# Side-chain requirements of a nanobody interface with bacterial DnaJ

A protein surface that mixes oily and polar groups poses a double problem: a binder must cover the hydrocarbon closely without depriving the neighbouring charges and amides of hydrogen-bond partners. The site studied here, on the bacterial molecular chaperone DnaJ, was of this kind. It was largely helical, with phenylalanine, leucine and methionine side chains lying among glutamines and charged residues.

The target sequence, possibly a single domain of the protein, was: MTKRSETFLSLVHSDPANPLFRFSLGQCLLQEGKAQDALIHLEKAAAAKADWMMPKILLGKCYLALGQKEPAKVVLQEALQCAVSQGHEDPEAELRVLLSQL

The starting binder, a nanobody of 126 residues, was: EVQLLESGGGLVQAGDSLRLSCAASGRLSSTYAVGWFRQAPGKEREFVAAINWGGGSTYYADSVKGRFTISRDNAKNTVYLQMNSLKPEDTAIYYCAAMYSDFAGYVGNEVFYEYWGQGTQVTVSS

The predicted pose of the binder on its target:
Amino acid sequence: MTKRSETFLSLVHSDPANPLFRFSLGQCLLQEGKAQDALIHLEKAAAAKADWMMPKILLGKCYLALGQKEPAKVVLQEALQCAVSQGHEDPEAELRVLLSQL
Amino acid sequence: EVQLLESGGGLVQAGDSLRLSCAASGRLSSTYAVGWFRQAPGKEREFVAAINWGGGSTYYADSVKGRFTISRDNAKNTVYLQMNSLKPEDTAIYYCAAMYSDFAGYVGNEVFYEYWGQGTQVTVSS
């Protein structure tokens, strides 16, 4: 069984500037419980496009897994602004619940 | 956490039609694309069709263009694959899958799909 994180690590090495590969690698690492390893990749994905909601959501969850509530709140509020302005109703509801617990 | 469940498979004859359904037990959001892949015995899994949930854009493998139609029903949280003019070479296990990204250039690459159903068998006899 080839882990998806190994596949995306290879893709990131072949094209380090591709933000989708960074996003996918970070997401896989976070699912594997490797939040510290995921952090840099999610930061690069979130920085690639100011209005790209999903990397901001995952980055916030990554910060929460690392116990870093202040940066999590900041980036999750940014994600909420994206959700509202872009009409993403399901992510908006999820983010409001998550933020209310911080 | 989205669970996908395919249904509608079965045994049909060449020239027949079938409609597959992919029901999501979690929420699908406007940031997902949903795709269908298929795997024939002894072959690699291959892309069939995809639909961007938010914008409704559709994508098809060349082998099914003009015969298959992908659609969605937001109220039922369900994606459909209408398969017309079925051929024996369409015989396969059909899988529903979802990915986070709307970067259309990658909808045909299964590695980008995070959520997968268990598959439904379609058998087309000659």
């Amino acid at each position: 069984m080839t882990k998806r994180s190994e596949t995306f690590l290879s893709l990131v090495h072949s094209d380090p500037a591709n933000p989708l590969f960074r996003f996918s690698l970070g997401q896989c690492l976070l699912q594997e419980g490797k939040a510290q390893d995921a952090l840099i990749h999610l930061e690069k994905a979130a920085a690639a496009k100011a209005d790209w909601m999903m990397p901001k959501i995952l980055l916030g969850k990554c910060y929460l897994a690392l116990g870093q509530k202040e940066p999590a709140k900041v980036v999750l509020q940014e994600a909420l602004q994206c959700a509202v302005s872009q009409g993403h109703e399901d992510p908006e509801a999820e983010l409001r619940v998550l933020l209310s617990q911080l | 956490e989205v669970q996908l469940l395919e249904s509608g498979g079965g045994l049909v004859q060449a020239g027949d039609s079938l409609r597959l359904s992919c029901a999501a037990s979690g929420r699908l959001s406007s940031t997902y694309a949903v795709g269908w892949f298929r795997q024939a015995p002894g072959k690699e899994r291959e892309f069939v069709a995809a639909i961007n949930w938010g914008g409704g854009s559709t994508y098809y493998a060349d082998s099914v263009k003009g015969r298959f139609t992908i659609s969605r029903d937001n109220a039922k949280n369900t994606v459909y694959l209408q398969m017309n003019s079925l051929k024996p070479e369409d015989t396969a296990i059909y899988y529903c899958a979802a990915m986070y990204s709307d970067f259309a250039g990658y909808v045909g690459n299964e590695v980008f799909y995070e959520y997968w159903g268990q598959g439904t068998q379609v058998t087309v006899s000659s």

All structures and binding outcomes were computed, and none was tested by experiment. Residues are numbered sequentially along each chain, without an antibody numbering scheme. A script chose the edits, all on the binder, and each mutant was built on and compared with the running best, initially the starting design.

## 1. Y113→L

Y113, in the binder's CDR3 loop, only grazed target R4. The prediction for Y113→L was a large fall in binding, and the starting design was retained. No reliable bound structure emerged. So marginal a contact does not explain the loss; the aromatic ring may instead have supported the loop's shape.

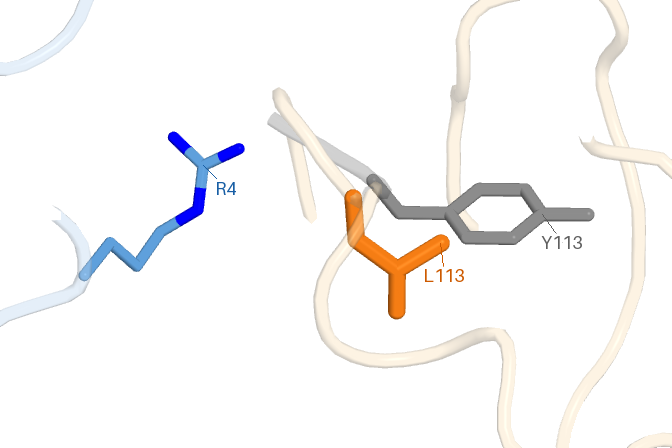
Y113→L overlaid on the earlier pose near target R4, with the old side chain gray, the new one orange and target residues blue. Here and below, any dashes link polar atoms that lie close in one sampled model; some don't hold up in repeat predictions, and the text doesn't count them.

## 2. F103→Y/E114→L

In CDR3, F103 rested against target L20, while E114 lay against and hydrogen-bonded to target Q27 and Q31. This mutant looked like a far better binder in the model and became the running best.

Y103 reached target L20, F23 and S24, hydrogen-bonding to the serine. L114 kept only packing against Q27, and binder F112 lost contact with target F21. Broader coverage at 103 or removal of the charge at 114 could have helped, but the edits were not separated.

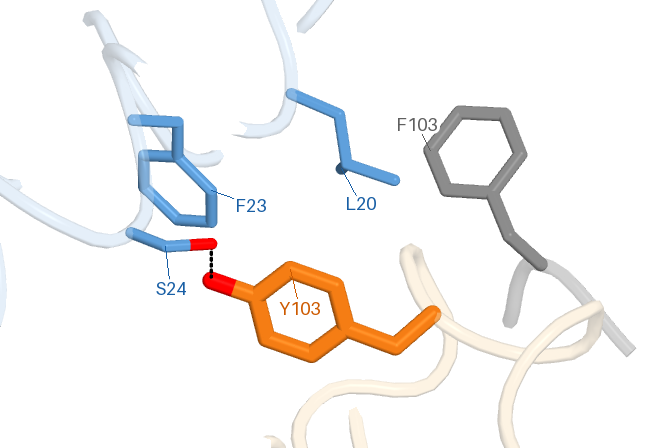
F103→Y beside target L20, F23 and S24, with the old binder overlaid on the new pose.

## 3. L114→Q

L114 packed against target Q27. Taken alone, L114→Q was predicted to bind much less tightly than the running best, and it was discarded. The glutamine merely brushed Q27. In this setting, the amide apparently gave up leucine's packing without finding a hydrogen bond in return.

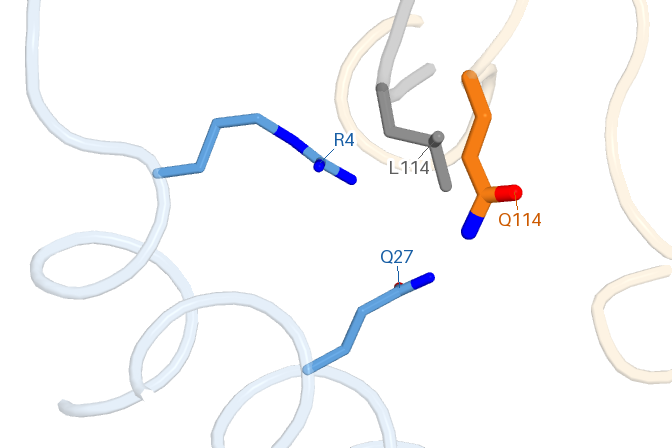
L114→Q with target R4 and Q27.

## 4. L28→Y/Y100→I

L28, in CDR1, scarcely met target D90, whereas Y100, in CDR3, lay against target F23 and M54. The pair was a heavy loser for predicted binding and was dropped. The complex could not be modelled with confidence. A short, branched isoleucine may have failed to span the surface covered by the ring, although the added bulk at 28 could also have been responsible.

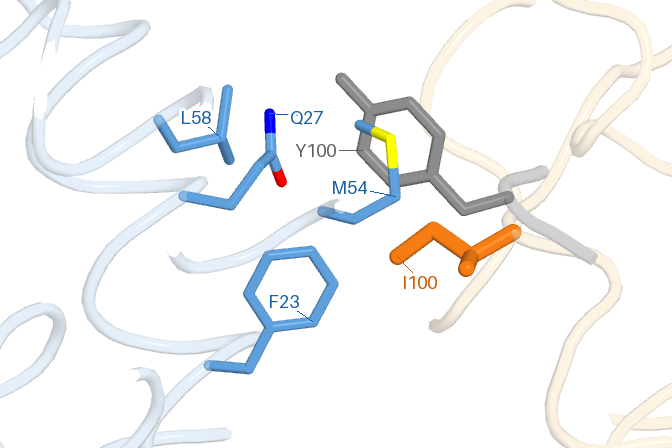
Y100→I overlaid on the earlier pose, with target F23, Q27, M54 and L58.

## 5. T31→I/Y103→F

Binder T31, in CDR1, touched target M54, and Y103 covered target L20, F23 and S24, with a hydrogen bond to the last. Modelled engagement with the target faded sharply, so neither edit was kept. No dependable pose remained. Each edit removed a hydroxyl group, and either removal, or the greater size of I31, might have upset the fit.

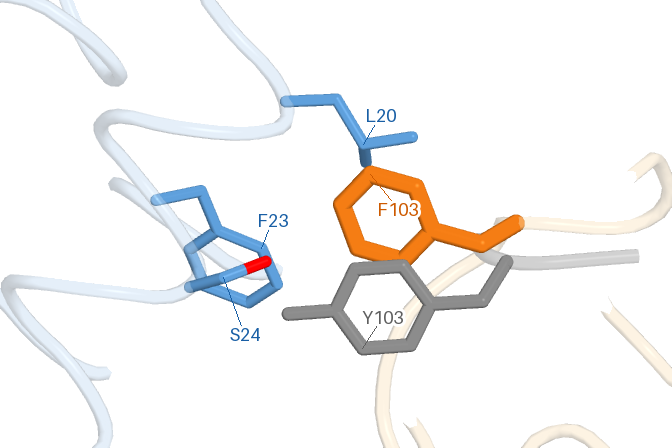
Y103→F overlaid on the earlier pose, with target L20, F23 and S24.

## 6. V111→I

V111, in CDR3, nestled against target R4, T7 and F8 and hydrogen-bonded to R4 through the backbone. The computed verdict on V111→I was essentially no change in binding, and valine stayed. Isoleucine reproduced the same contacts, suggesting room for an extra carbon but little reward for it.

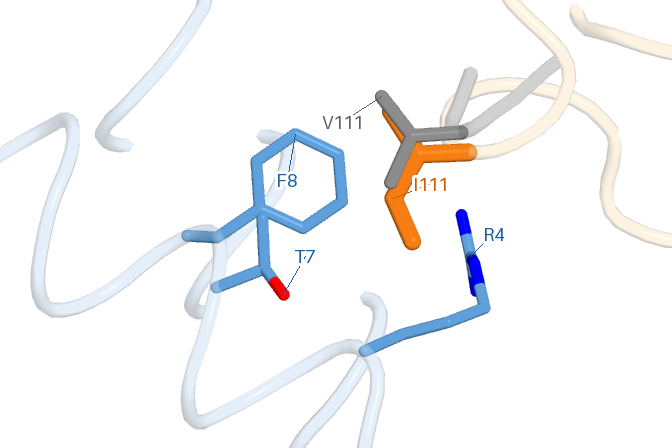
V111→I with target R4, T7 and F8.

## 7. R27→K/D102→N

Binder R27, in CDR1, lay against target D90 and formed a salt bridge with it. D102, in CDR3, hydrogen-bonded to target W52 and touched M54. The mutant looked like a far worse binder in the prediction and was rejected.

Its placement on the target was uncertain. Both edits were conservative, but lysine lacks arginine's broad guanidinium group, and neutral asparagine generally accepts hydrogen bonds more weakly than aspartate. Either difference could have mattered.

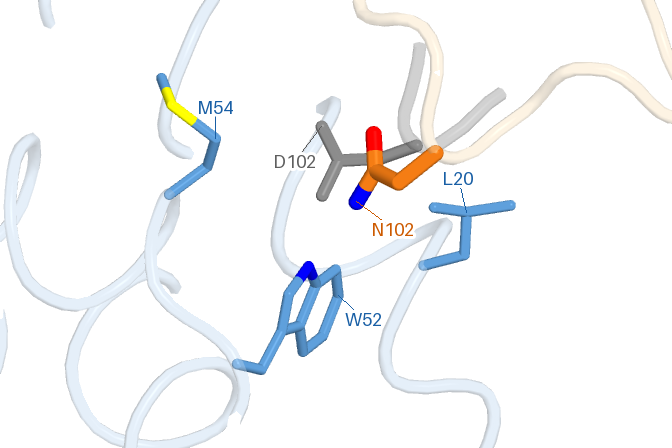
D102→N overlaid on the earlier pose, with target L20, W52 and M54.

## 8. F112→W

F112, in CDR3, packed against target F8. On its own, F112→W was expected to bind much less tightly, and phenylalanine was retained. The model found no convincing complex. The larger indole, with its polar NH, probably fitted poorly in a space suited to a plain phenyl ring.

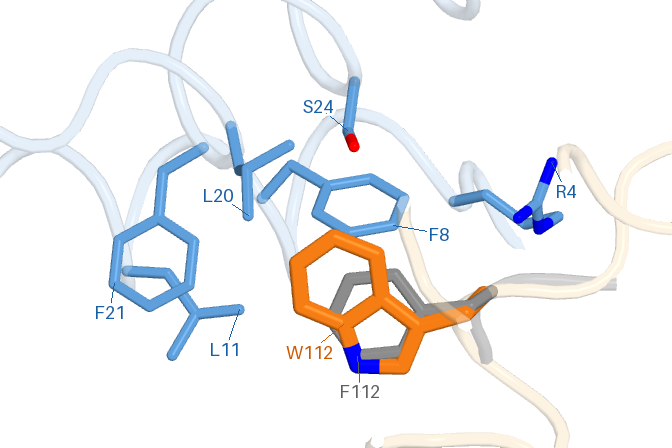
F112→W with target R4, F8, L11, L20, F21 and S24.

## 9. L28→H/T31→R

Binder L28 made glancing contact with target D90, and binder T31 sat against target M54. These edits lost badly in predicted binding and were not carried forward. Again there was no trustworthy pose. A long, charged arginine plausibly crowded the methionine surface, though a contribution from H28 could not be excluded.

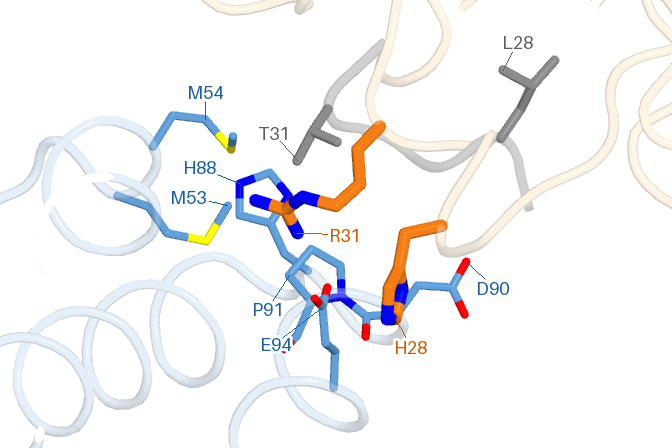
L28→H/T31→R overlaid on the earlier pose, with target M53, M54, H88, D90, P91 and E94.

## 10. Y103→L

Y103 lay across target L20, F23 and S24 and hydrogen-bonded to S24. Modelled engagement intensified with Y103→L, which became the running best.

Leucine held L20 and F23 but relinquished S24, so that hydrogen bond was dispensable. Elsewhere, binder F112 regained target F21, while binder Y106 lost target L20. A compact aliphatic side chain may have suited this hydrophobic patch and let the rest of the loop settle.

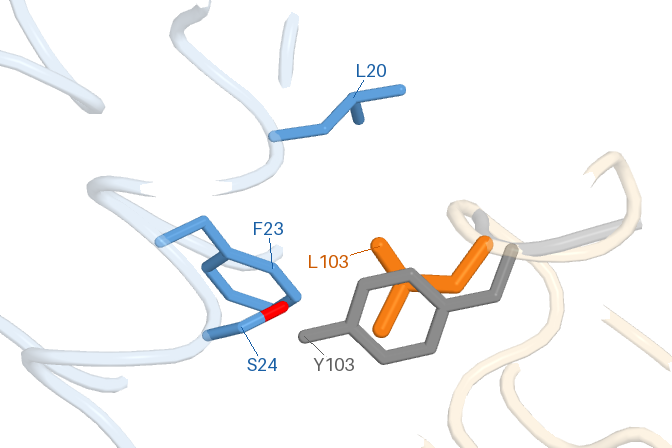
Y103→L with target L20, F23 and S24.

## 11. V111→Y/F112→Q

V111 packed against target R4, T7 and F8, with its backbone bond to R4, and F112 lay against target F8 and F21. The forecast was a steep drop in binding, and the running best stood. No bound arrangement was credible. Tyrosine may have been too large at 111, while glutamine would have offered the target's phenylalanines a poor substitute for an aromatic ring.

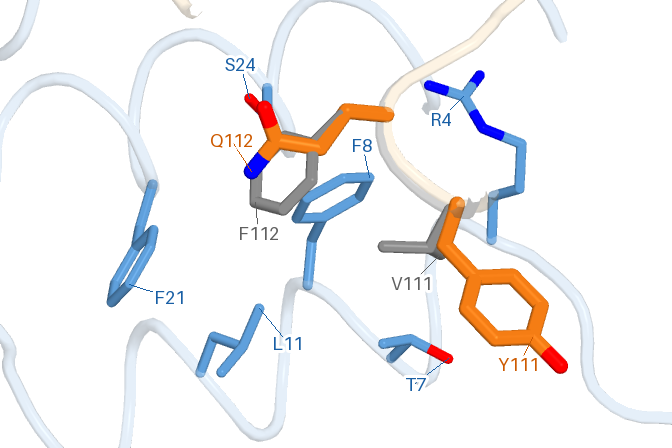
V111→Y/F112→Q overlaid on the earlier pose, with target R4, T7, F8, L11, F21 and S24.

## 12. V111→I/L114→Q

V111 still contacted target R4, T7 and F8, but L114 now only skimmed target R4, Q27 and Q31. The mutant looked like a better binder in the model, and both edits entered the running best.

I111 preserved valine's contacts, including the backbone bond. Q114 packed against Q27 and gained a backbone hydrogen bond to Q31. Singly, when the binder still carried Y103, the first edit had been neutral and the second very harmful. L103 or I111 may have repositioned the loop in glutamine's favor, but neither edit could be credited alone.

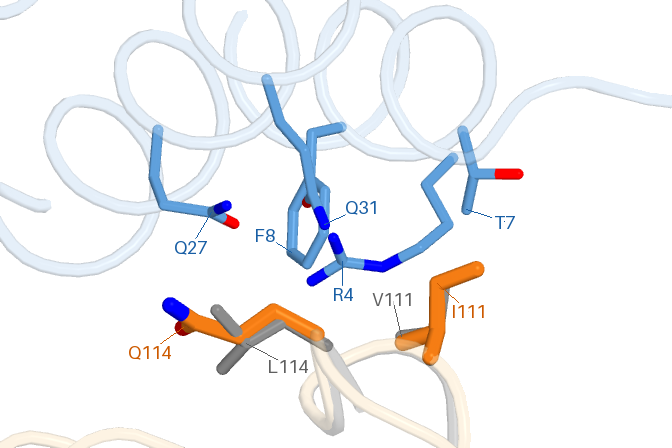
V111→I/L114→Q with target R4, T7, F8, Q27 and Q31.

## 13. F112→Y

F112 rested against target F8 and F21. By itself, F112→Y was predicted to bind far less tightly than the running best and was set aside. A single added hydroxyl left the pose unresolved. Together with the tryptophan result, this suggested a snug, nonpolar space intolerant of extra bulk or polarity.

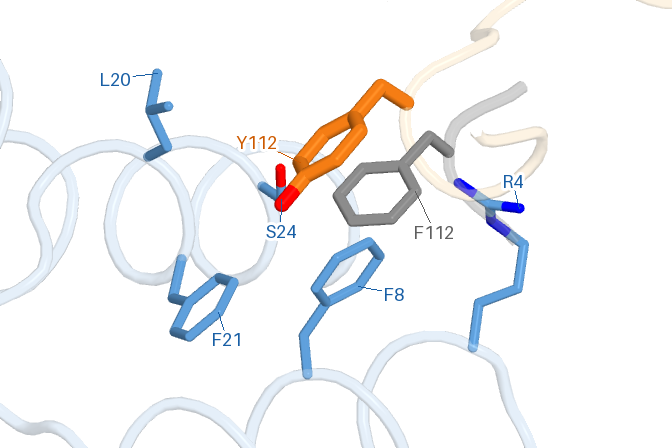
F112→Y with target R4, F8, L20, F21 and S24.

## 14. S57→N

S57, in CDR2, had no persistent contact with the target. The edit was neutral for predicted binding and was not adopted. Asparagine likewise made no lasting contact, as would be expected for a position outside the interface.

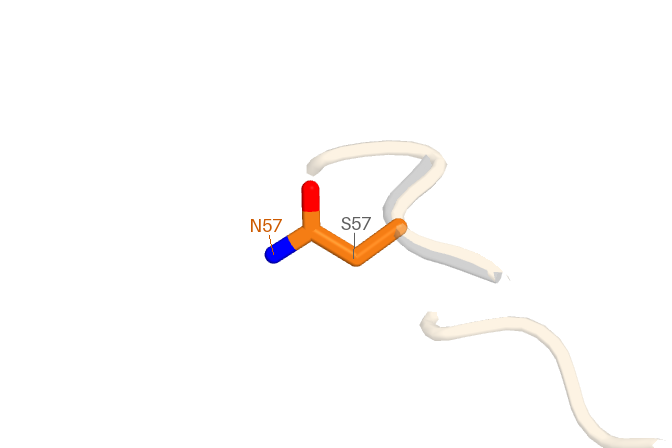
S57→N, with no target residue near enough to be drawn.

## 15. L28→H/Y113→W

Binder L28 and Y113 lay at the margins, lightly touching target D90 and R4 respectively. Computed engagement fell away markedly, and both edits were discarded.

The new residues remained just as peripheral, but other contacts shifted. Binder Y106 gained packing on target L20 and a hydrogen bond to N18, and binder Q114 hydrogen-bonded to target Q27. Meanwhile, binder R27 and S29 both left target D90, breaking the salt bridge. The CDR3 gains apparently did not offset the loosening of CDR1.

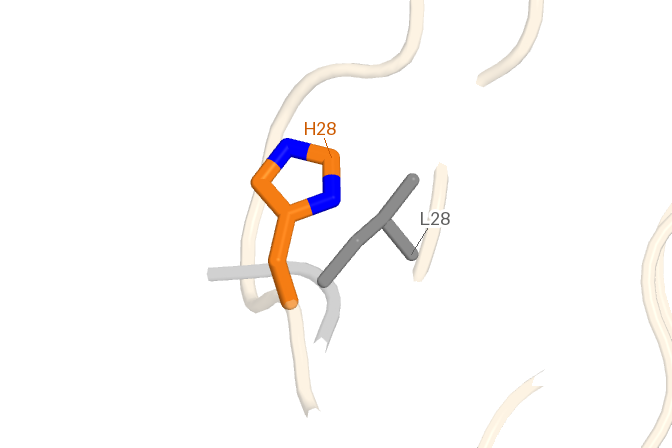
L28→H, with no target residue near enough to be drawn.

## 16. L103→F/Q114→E

L103 packed against target L20 and F23, while Q114 lay against target Q27 and made a backbone hydrogen bond to Q31. The prediction for restoring both starting residues was sharply weaker binding, so L103 and Q114 stayed.

F103 touched the same residues as leucine. E114 left Q27, packed against and hydrogen-bonded to Q31, and formed a salt bridge with target R4. These contacts did not explain the decline, although the cost of desolvating a carboxylate or a poorer fit of the ring might have contributed.

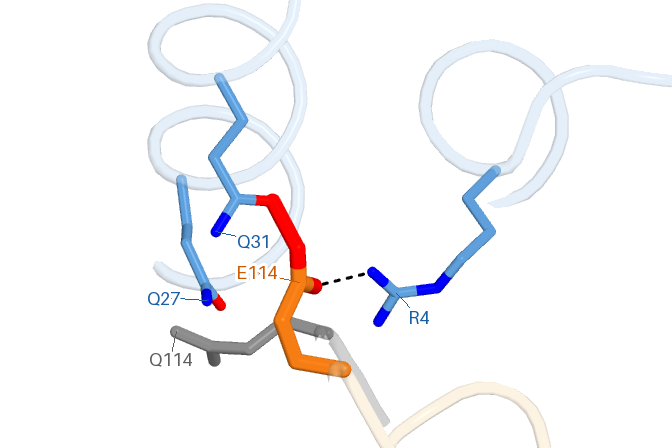
Q114→E with target R4, Q27 and Q31.

## 17. Y106→L/Y113→E

In CDR3, Y106 packed against target F21, and Y113 was barely within reach of target R4. The mutant looked like a much poorer binder in the model and was rejected. It yielded no well-defined complex. Losing the aromatic contact with F21 or a ring that supported the loop could have been the cause; any attraction between E113 and R4 evidently did not compensate.

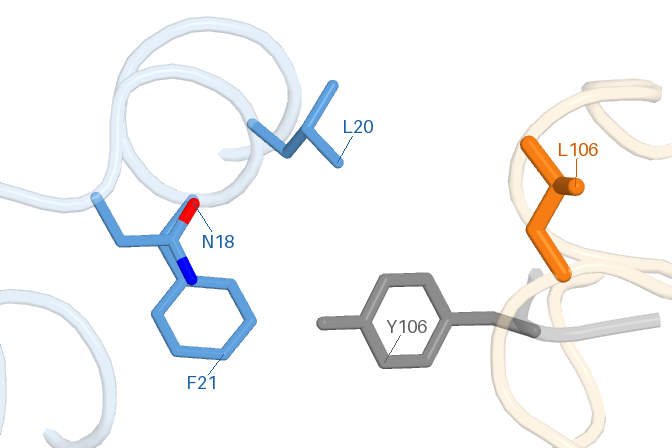
Y106→L overlaid on the earlier pose, with target N18, L20 and F21.

## 18. S29→L/Y113→H

S29, in CDR1, lay against target D90, and Y113 grazed target R4. This mutant was expected to bind about as tightly as the running best, which remained in place.

L29 made no stable contact, and H113 stayed marginal. Binder R27 lost its packing and salt bridge with D90, and binder S30 lost its hydrogen bond to target H88. However, binder L28 now packed against target P91 and E94, and Y106 against target L20. New packing seemingly balanced the lost polar contacts, so the salt bridge was replaceable here.

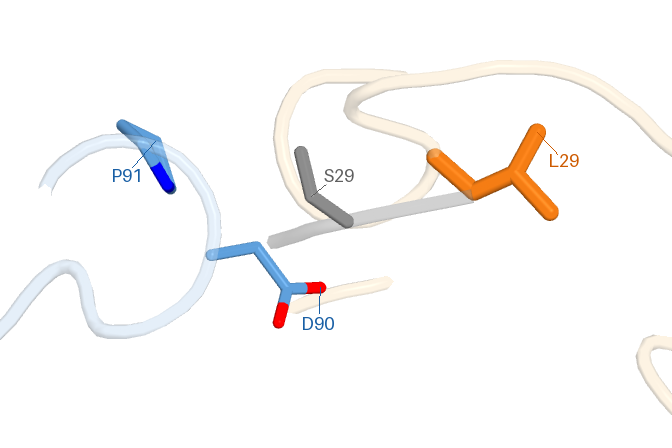
S29→L with target D90 and P91.

## 19. F112→W/Y115→R

F112 packed against target F8 and F21, while Y115, also in CDR3, just reached target Q31. The pair was a severe loser for predicted binding and was not kept. No confident structure of the complex resulted. Tryptophan at 112 had already behaved this way alone, so it was the likelier cause, leaving the effect of R115 unknown.

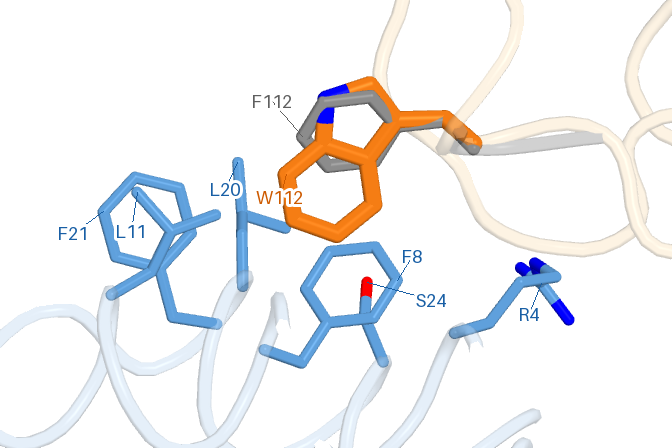
F112→W overlaid on the earlier pose, with target R4, F8, L11, L20, F21 and S24.

## The best design and the preferences of the site

The best design overall was mutant 12, which differed from the start by F103→L/V111→I/E114→Q. It was predicted to bind far better than the starting nanobody, with a confidently modelled interface.

Its sequence was: EVQLLESGGGLVQAGDSLRLSCAASGRLSSTYAVGWFRQAPGKEREFVAAINWGGGSTYYADSVKGRFTISRDNAKNTVYLQMNSLKPEDTAIYYCAAMYSDLAGYVGNEIFYQYWGQGTQVTVSS

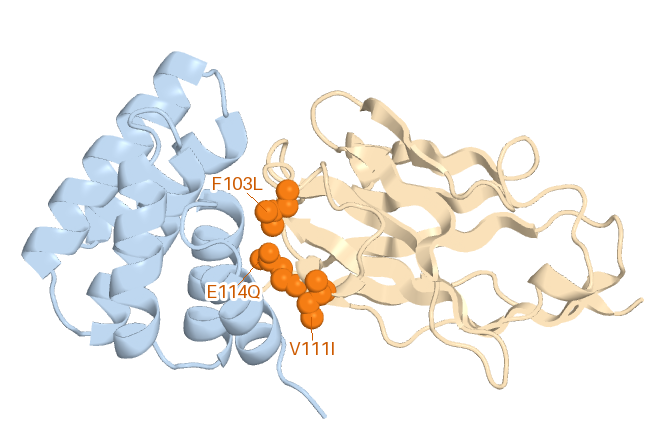
The final complex, with the target pale blue, the binder pale orange and side chains that differ from the start as orange spheres.

The predictions favored a close hydrophobic fit by CDR3. The clearest preferences were for binder F112 against target F8 and F21, and for leucine over tyrosine at 103 against target L20 and F23. Valine or isoleucine suited binder position 111, beside target R4, T7 and F8. Binder Y100, on target F23 and M54, and Y106, on target F21, completed the nonpolar surface, though neither was edited alone.

Around this core, the favored design placed binder D102 against target W52 and a neutral Q114 against target Q27 and Q31, the latter choice depending on the rest of the loop. In CDR1, binder T31 met target M54, S30 hydrogen-bonded to target H88, and R27 and S29 met target D90, although this edge could rearrange without penalty in one mutant.

The predictions argued against larger or more polar side chains at binder position 112 and against leucine at 113, and, less conclusively, against bulkier residues at 31 or substitutions at 28. An added salt bridge or hydrogen bond was no guarantee of better predicted binding, and close packing on the target's hydrophobic residues appeared the sounder priority.